Researcher: The target is an acetyl-CoA dehydrogenase-like C-terminal domain-containing protein from Gammaproteobacteria.

Target sequence: MFADEIRHFTANASAELGEFTQPLNAAVDTLDELTAWLLDRAQGNPNEIGAASVEYLQVFGYTAYAYMWALMAKAAIGKATEDDFYAGKLGTARFYFARLLPRIHSLSASVKAGSESLYELDVAHF

Starting antibody Fv: VH: QVQLVQSGAEVKKPGASVKVSCKASGYIFRVAYIHWVRQAPGQGLEWMGYIYPKDDLTKYNEKFKGKATMTSDTSASTAYMELSSLRSDDTAVYYCARKRGGGGYLAYWGQGTTVTVSS VL: DIVMTQSPSTLSASVGDRVTITCKASQSVGDYFAWYQQKPGKAPKLLISDASTLQSGVPSRFSGSGSGTEFTLTISSLQPDDFATYFCQQVLAFPQTFGQGTKLEIK

Co-folded model of the target and the binder:
Amino acid sequence: MFADEIRHFTANASAELGEFTQPLNAAVDTLDELTAWLLDRAQGNPNEIGAASVEYLQVFGYTAYAYMWALMAKAAIGKATEDDFYAGKLGTARFYFARLLPRIHSLSASVKAGSESLYELDVAHF
Amino acid sequence: QVQLVQSGAEVKKPGASVKVSCKASGYIFRVAYIHWVRQAPGQGLEWMGYIYPKDDLTKYNEKFKGKATMTSDTSASTAYMELSSLRSDDTAVYYCARKRGGGGYLAYWGQGTTVTVSS
Amino acid sequence: DIVMTQSPSTLSASVGDRVTITCKASQSVGDYFAWYQQKPGKAPKLLISDASTLQSGVPSRFSGSGSGTEFTLTISSLQPDDFATYFCQQVLAFPQTFGQGTKLEIK
């Protein structure tokens, strides 16, 4: 599983990468929790998977990009003081983790809102 | 609500082993880390490591490698820590704990299991 | 290993006092830092995460500040229920490490 690869990376990464590996591990935790949550609800109502699929895929995508940027940061961190290319990559990684990755919080809430909010709108009030 | 309930106190002789259990409820067991923390009498807290049950992924504090073995049984929602070749300085309270969300912060704690090693 | 050093080791204070406990890290831990309270015979209780985020159910008289290598736990008006030992923790690097503890005694 892709999440397993990320967990092995974060478990073995050096402390100097902590600013990336800590939020990356948090993101993969969120992804695994959402996956387990969706599978549990799918046993009771298969429409839950369809209702949440876009937001779930977005959480997955943000997590995957966070992993790619953490790998870039690992490659760059020892070279950034002497090479503007690697300094630029490290800066972009920091931007991604600070500004873009946090979007998974609202997307995760939307996944858990799932078909319940759609069902409530379709049935009770229209 | 999250609950961690640990096995009862143990008294052991030097050279024996002990297996402490931590039964979890109120969440999906396999997708949450279980950490182990020890506290010797009158001393502070020491992080021992964690297990992630879905993958059996473990991380040990090097200080406890060879002493502690962390396992889990997902069907029983239970984490285990086995201490081998017990010595008197292994006498401590052993806690299991779980972080909340994506931080490494231990928000949920078991009640602790006292392990006493004496001749 | 990142060494977390708390001061003081023991602190005596009266009800109503403002008390401050400090924790210094041997290298920067950013904001990946927490405070715990432990009462005798009980498991630790998480008070503050991310250096300054107060946990649900923790009285507002508790606050945390600091970043990097120096952190402070402040109790603005000490209450009898605050008698306990306090621990800091860094979670940036493995092994995660705790400070040695500060025992807060009420005069």
């Amino acid at each position: 599983m892709f999440a397993d690869e990320i967990r092995h990376f974060t478990a073995n990464a050096s402390a100097e990468l902590g600013e990336f590996t800590q939020p990356l591990n948090a993101a993969v935790d969120t992804l695994d929790e959402l996956t387990a949550w969706l599978l549990d609800r799918a046993q009771g109502n298969p429409n839950e998977i369809g209702a949440a699929s876009v937001e779930y895929l977005q959480v997955f995508g943000y997590t995957a990009y966070a992993y790619m940027w953490a790998l870039m940061a690992k490659a760059a961190i020892g070279k950034a003081t002497e090479d503007d290319f690697y300094a630029g990559k490290l800066g972009t990684a920091r931007f991604y983790f600070a500004r873009l990755l946090p979007r998974i919080h609202s997307l995760s809430a939307s996944v858990k809102a799932g078909s319940e909010s759609l069902y409530e709108l379709d049935v009770a009030h229209f | 609500q999250v609950q961690l309930v640990q096995s009862g106190a143990e008294v052991k002789k030097p050279g024996a082993s002990v297996k402490v259990s931590c039964k979890a409820s109120g969440y999906i067991f396999r997708v949450a880390y279980i950490h182990w923390v020890r506290q010797a009498p009158g001393q502070g807290l020491e992080w021992m490591g964690y297990i992630y049950p879905k993958d059996d992924l473990t991380k040990y504090n090097e200080k406890f490698k060879g002493k502690a073995t962390m396992t889990s049984d997902t069907s029983a929602s239970t984490a285990y820590m086995e201490l081998s070749s017990l010595r008197s300085d292994d006498t401590a309270v052993y806690y299991c704990a779980r972080k909340r969300g994506g931080g490494g912060y231990l928000a949920y704690w078991g009640q602790g299991t006292t392990v006493t090693v004496s001749s | 290993d990142i060494v977390m050093t708390q001061s003081p080791s023991t602190l005596s204070a009266s009800v109503g006092d403002r008390v401050t406990i400090t924790c210094k890290a041997s290298q920067s831990v950013g904001d990946y830092f927490a405070w715990y309270q432990q009462k005798p015979g009980k498991a630790p209780k998480l008070l503050i995460s991310d250096a300054s985020t107060l946990q649900s159910g923790v009285p507002s008289r508790f606050s945390g500040s600091g970043s990097g290598t120096e952190f402070t736990l402040t109790i603005s008006s000490l209450q009898p229920d605050d008698f306990a030992t306090y621990f800091c923790q860094q979670v940036l690097a493995f092994p995660q490490t705790f400070g040695q503890g500060t025992k807060l005694e009420i005069k």

Modeller: All the structures and binding changes discussed here are computational predictions, not experimental observations.

Researcher: Numbering sequentially along each chain, the first variant combines heavy Val31Leu in CDR-H1 with heavy Gly104Leu in CDR-H3. How does it fare?

Modeller: It outperforms the start in silico and becomes the template, the design that further edits build on. Heavy Gly104 has no steady target contact, whereas leucine rests against target Gln22. Heavy Val31 packs against target Asp32 and Ala36, which its replacement only grazes.

The pose also shifts. Heavy Tyr33 gains packing with target Asn25, heavy Leu57 meets target Ala11, and light Tyr32 hydrogen-bonds to the backbone of target Glu19, while heavy Lys54 loses its salt bridge to target Asp32. The added contacts may outweigh the losses, but neither edit can be credited alone.

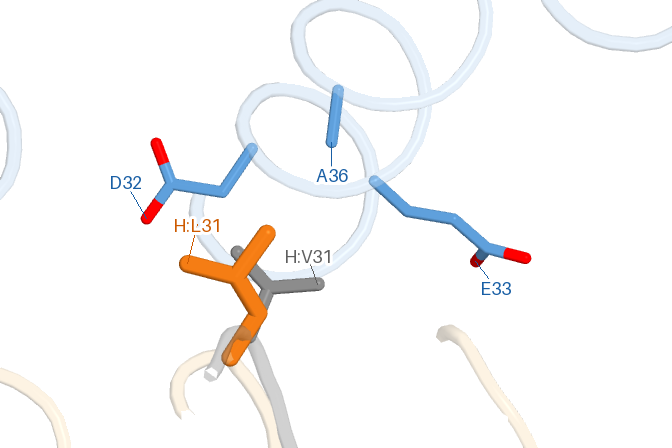
Heavy Val31Leu beside target Asp32, Glu33 and Ala36, with the old side chain gray, the new one orange and target residues blue. Only one of the repeated predictions is pictured each time, with dashes for its possible hydrogen bonds; the text goes by what most predictions agree on, which may be fewer bonds.

Researcher: What about heavy Gly101Ser, in CDR-H3?

Modeller: That edit is predicted to be helpful and joins the template. Glycine only brushes target Glu33, while serine hydrogen-bonds to it. A hydroxyl is a good donor for a carboxylate, which plausibly explains the gain.

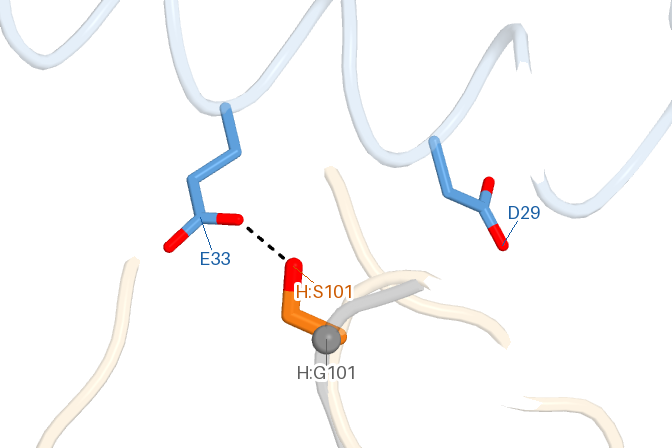
Heavy Gly101Ser with target Asp29 and Glu33.

Researcher: And heavy Tyr33Asn, in CDR-H1?

Modeller: It comes out far behind the template in the prediction. The tyrosine hydrogen-bonds to target Arg7 and Asn25 and also lies against the latter. With asparagine, the antibody cannot be placed reliably, so its contacts are unknown. The shorter side chain probably cannot span the same gap.

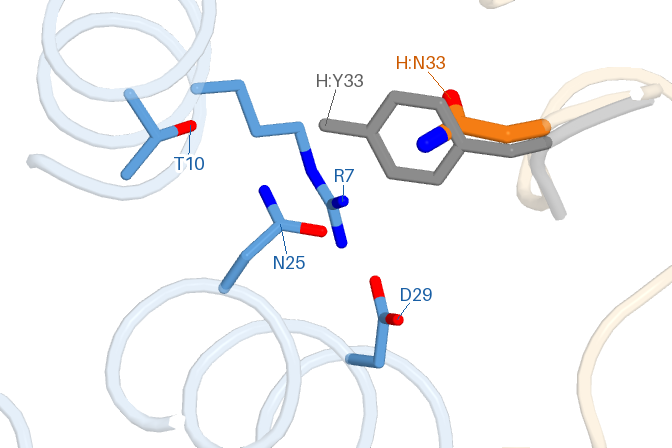
Heavy Tyr33Asn overlaid on the template's pose, with target Arg7, Thr10, Asn25 and Asp29.

Researcher: How does heavy Tyr33His compare with the template?

Modeller: It underperforms badly in silico, again without a dependable pose. Histidine keeps an aromatic ring and can form hydrogen bonds, so the result suggests that engaging target Arg7 and Asn25 depends on tyrosine's particular reach and shape.

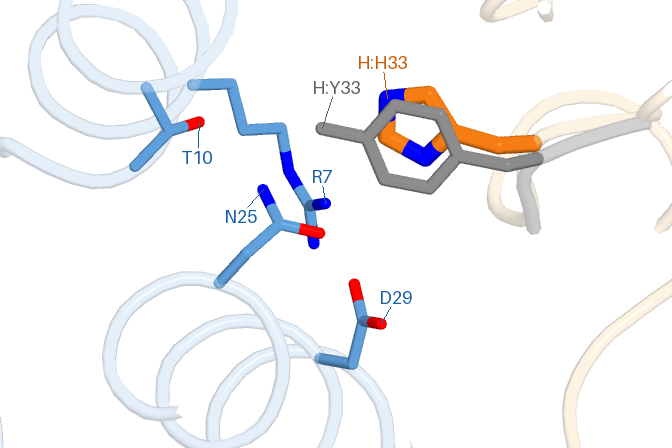
Heavy Tyr33His overlaid on the template's pose, with target Arg7, Thr10, Asn25 and Asp29.

Researcher: What happens with heavy Ser101Thr?

Modeller: It is computed to be favorable, and threonine is carried forward. The hydrogen bond to target Glu33 remains, now accompanied by packing against target Asp29 and Glu33. The extra methyl group seems to fill space along the helix while the hydroxyl keeps its partner.

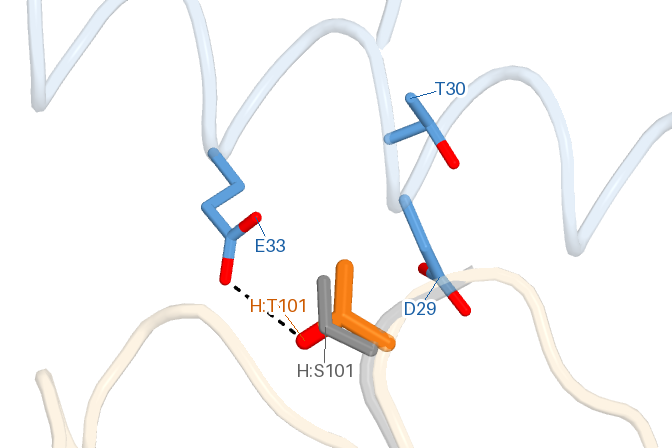
Heavy Ser101Thr with target Asp29, Thr30 and Glu33.

Researcher: Staying in that loop, what does heavy Gly103Tyr do?

Modeller: It is predicted to be harmless but brings no clear gain, so the template keeps glycine. A glancing contact with target Ala26 gives way to tyrosine packing against target His105, outside the main site. The contacts do not explain why this extra packing earns nothing.

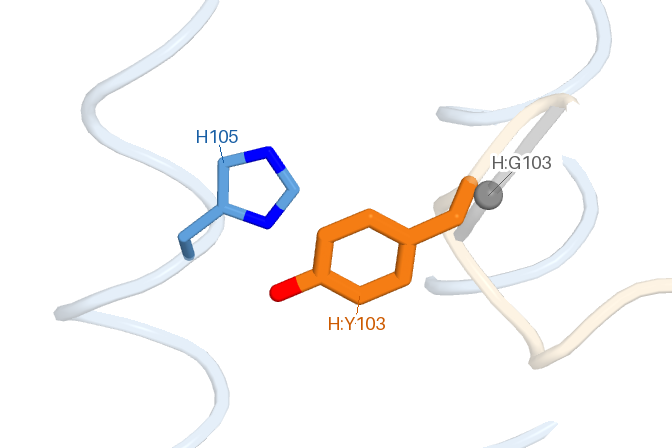
Heavy Gly103Tyr with target His105.

Researcher: What is the prediction for heavy Tyr33Glu?

Modeller: The edit is computed to be strongly unfavorable. Glutamate forms a salt bridge with target Arg7, but gives up tyrosine's contacts with target Asn25 and puts a negative charge near target Asp29. The pose moves, and heavy Thr101 loses its hydrogen bond to target Glu33. Repulsion may contribute, though asparagine and histidine also fare poorly without that charge. Losing tyrosine's fit is the likelier common cause.

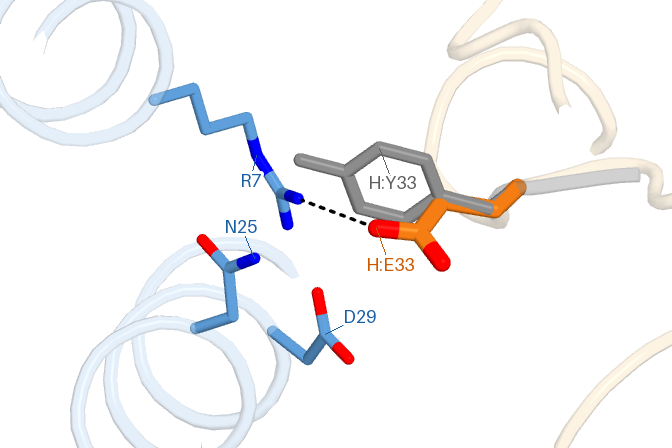
Heavy Tyr33Glu with target Arg7, Asn25 and Asp29.

Researcher: How about light Phe94Met, in CDR-L3?

Modeller: This variant comes out behind in the prediction, so phenylalanine stays. In the template, the ring sits against target Gln22. Methionine loses that contact and only skims target Ala15. A flexible chain presumably covers the glutamine less well than a flat, rigid ring.

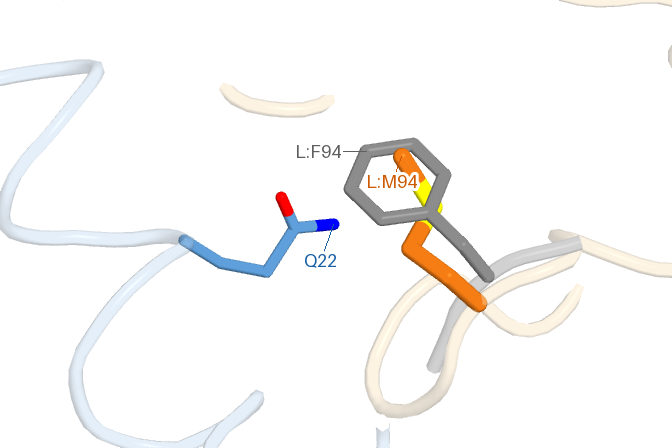
Light Phe94Met with target Gln22.

Researcher: Suppose heavy Tyr52Phe, in CDR-H2, is paired with heavy Leu104Ile.

Modeller: The pair underperforms the template in silico. Without the hydroxyl, heavy Phe52 still leans on target Arg7 but loses the hydrogen bonds to it and to target Asp32. Heavy Ile104 contacts target Gln22, as leucine does. Elsewhere, heavy Tyr33 gains packing with target Arg7, and light Leu92 loses its packing with target Gly18. The missing hydrogen bonds could matter, but this variant cannot separate the edits.

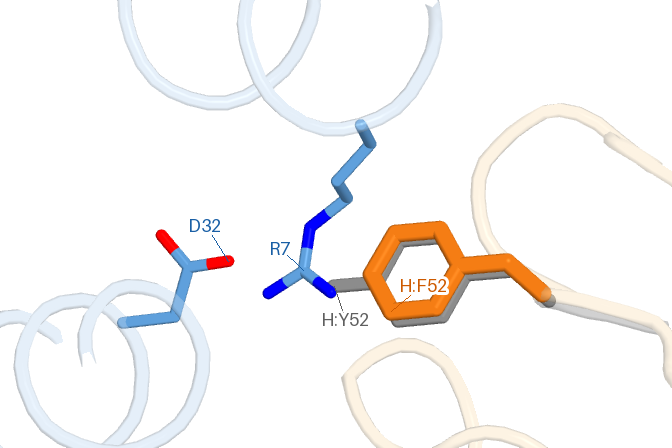
Heavy Tyr52Phe with target Arg7 and Asp32.

Researcher: And heavy Leu104Ile alone?

Modeller: It is predicted to be harmful too, leaving the template unchanged. Contact with target Gln22 persists, and the same exchange appears: heavy Tyr33 settles against target Arg7 while light Leu92 comes away from target Gly18. Isoleucine branches closer to the backbone, which may disturb the neighboring loops. Since this edit is enough to cause a setback, the cost of heavy Tyr52Phe remains uncertain.

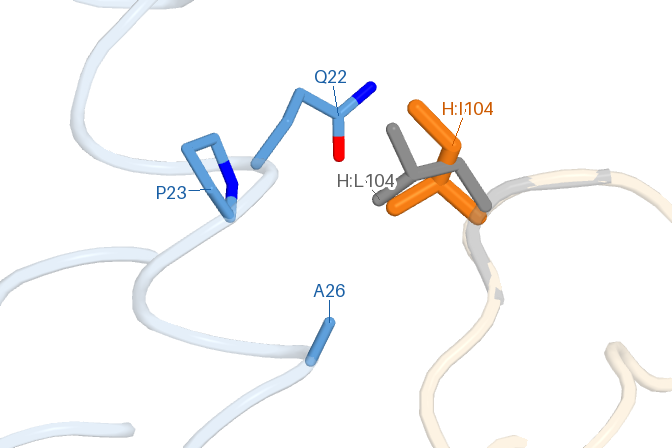
Heavy Leu104Ile with target Gln22, Pro23 and Ala26.

Researcher: What comes of heavy Leu31Ile together with heavy Thr101Lys?

Modeller: That combination falls far behind in the prediction. In the template, heavy Leu31 rests on target Asp32, and heavy Thr101 fits against target Asp29 and Glu33, hydrogen-bonding to the latter. The variant has no trustworthy pose to compare. Lysine's charge should suit this acidic patch, but its length may not, and isoleucine's branching could also be responsible.

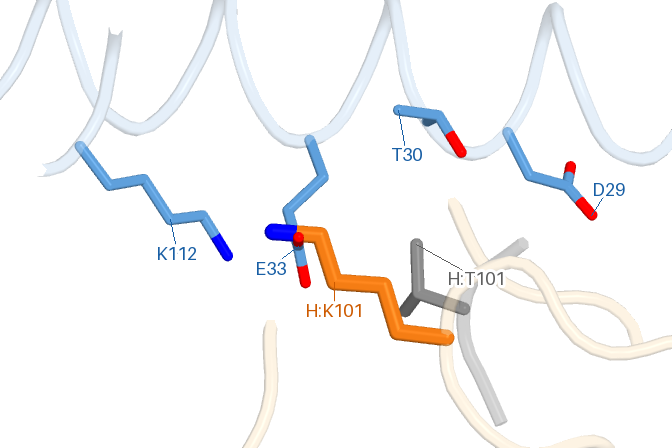
Heavy Thr101Lys overlaid on the template's pose, with target Asp29, Thr30, Glu33 and Lys112.

Researcher: In CDR-L1, how does light Tyr32Lys fare?

Modeller: It is computed to be highly unfavorable. The tyrosine hydrogen-bonds to the backbone of target Glu19 and lies across that residue and target Pro23. With lysine, the binding geometry is uncertain. Any attraction to the glutamate apparently cannot replace the ring and its hydroxyl.

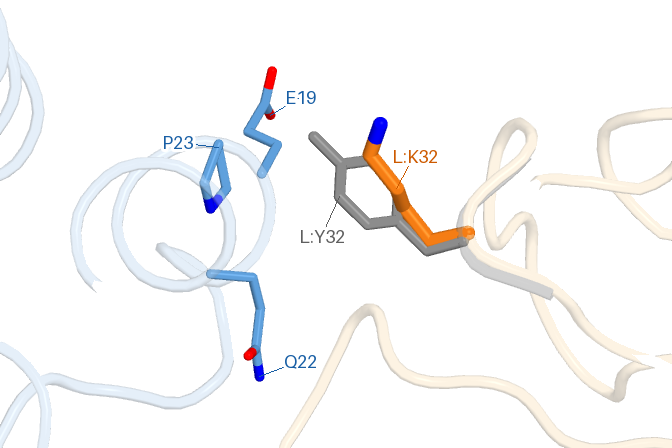
Light Tyr32Lys overlaid on the template's pose, with target Glu19, Gln22 and Pro23.

Researcher: And light Tyr32Gln?

Modeller: It underperforms by a wide margin in silico, also with no reliable placement. Glutamine could in principle donate a hydrogen bond to the target backbone, but it lacks the broad face that tyrosine presents to target Glu19 and Pro23. Polarity alone seems insufficient.

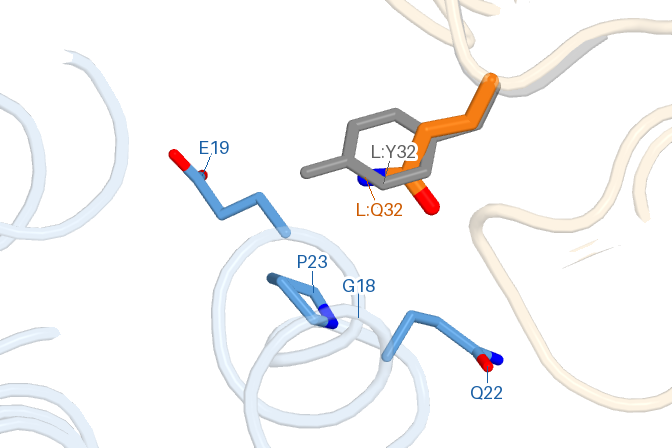
Light Tyr32Gln overlaid on the template's pose, with target Gly18, Glu19, Gln22 and Pro23.

Researcher: What about light Tyr32Val?

Modeller: Valine is predicted to be very harmful, so the template keeps tyrosine. The pose is too uncertain to assign new contacts. Valine is hydrophobic but short, with no hydroxyl to offer target Glu19. Together, these replacements suggest that the position needs aromatic packing, perhaps along with the hydrogen bond.

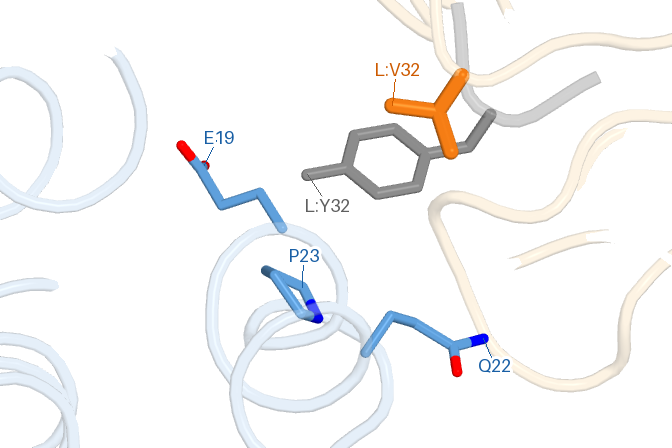
Light Tyr32Val with target Glu19, Gln22 and Pro23.

Researcher: Which design ranks highest overall?

Modeller: The one carrying heavy Val31Leu, Gly104Leu and Gly101Thr, the last by way of serine. It comes out far ahead of the start in the prediction, and its interface is modelled with confidence.

Its sequence: VH: QVQLVQSGAEVKKPGASVKVSCKASGYIFRLAYIHWVRQAPGQGLEWMGYIYPKDDLTKYNEKFKGKATMTSDTSASTAYMELSSLRSDDTAVYYCARKRTGGLYLAYWGQGTTVTVSS VL: DIVMTQSPSTLSASVGDRVTITCKASQSVGDYFAWYQQKPGKAPKLLISDASTLQSGVPSRFSGSGSGTEFTLTISSLQPDDFATYFCQQVLAFPQTFGQGTKLEIK

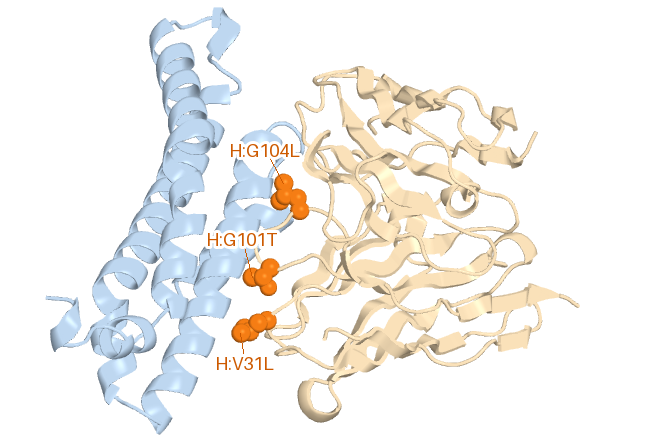
The whole final complex, with the target pale blue, the binder pale orange and side chains that differ from the start as orange spheres.

Researcher: What does this target want from a binder?

Modeller: The predictions favor side chains that combine packing with hydrogen bonding on a largely helical, acidic surface. The clearest cases are tyrosine at heavy 33, facing target Arg7 and Asn25, and tyrosine at light 32, facing target Glu19 and Pro23. Heavy 101 does best with a small hydroxyl-bearing residue beside target Glu33, with threonine ahead of serine.

Around target Gln22, they favor leucine at heavy 104 and phenylalanine at light 94, alongside backbone hydrogen bonds from light Val91 and Leu92. Heavy Leu31 and Tyr52 both contact target Asp32, although their individual contributions are unresolved.

They argue against smaller or charged replacements for heavy Tyr33 and light Tyr32, isoleucine at heavy 104, methionine at light 94, and the pairing of heavy Ile31 with Lys101. Even a new salt bridge is no assurance of better predicted binding when it replaces a close fit.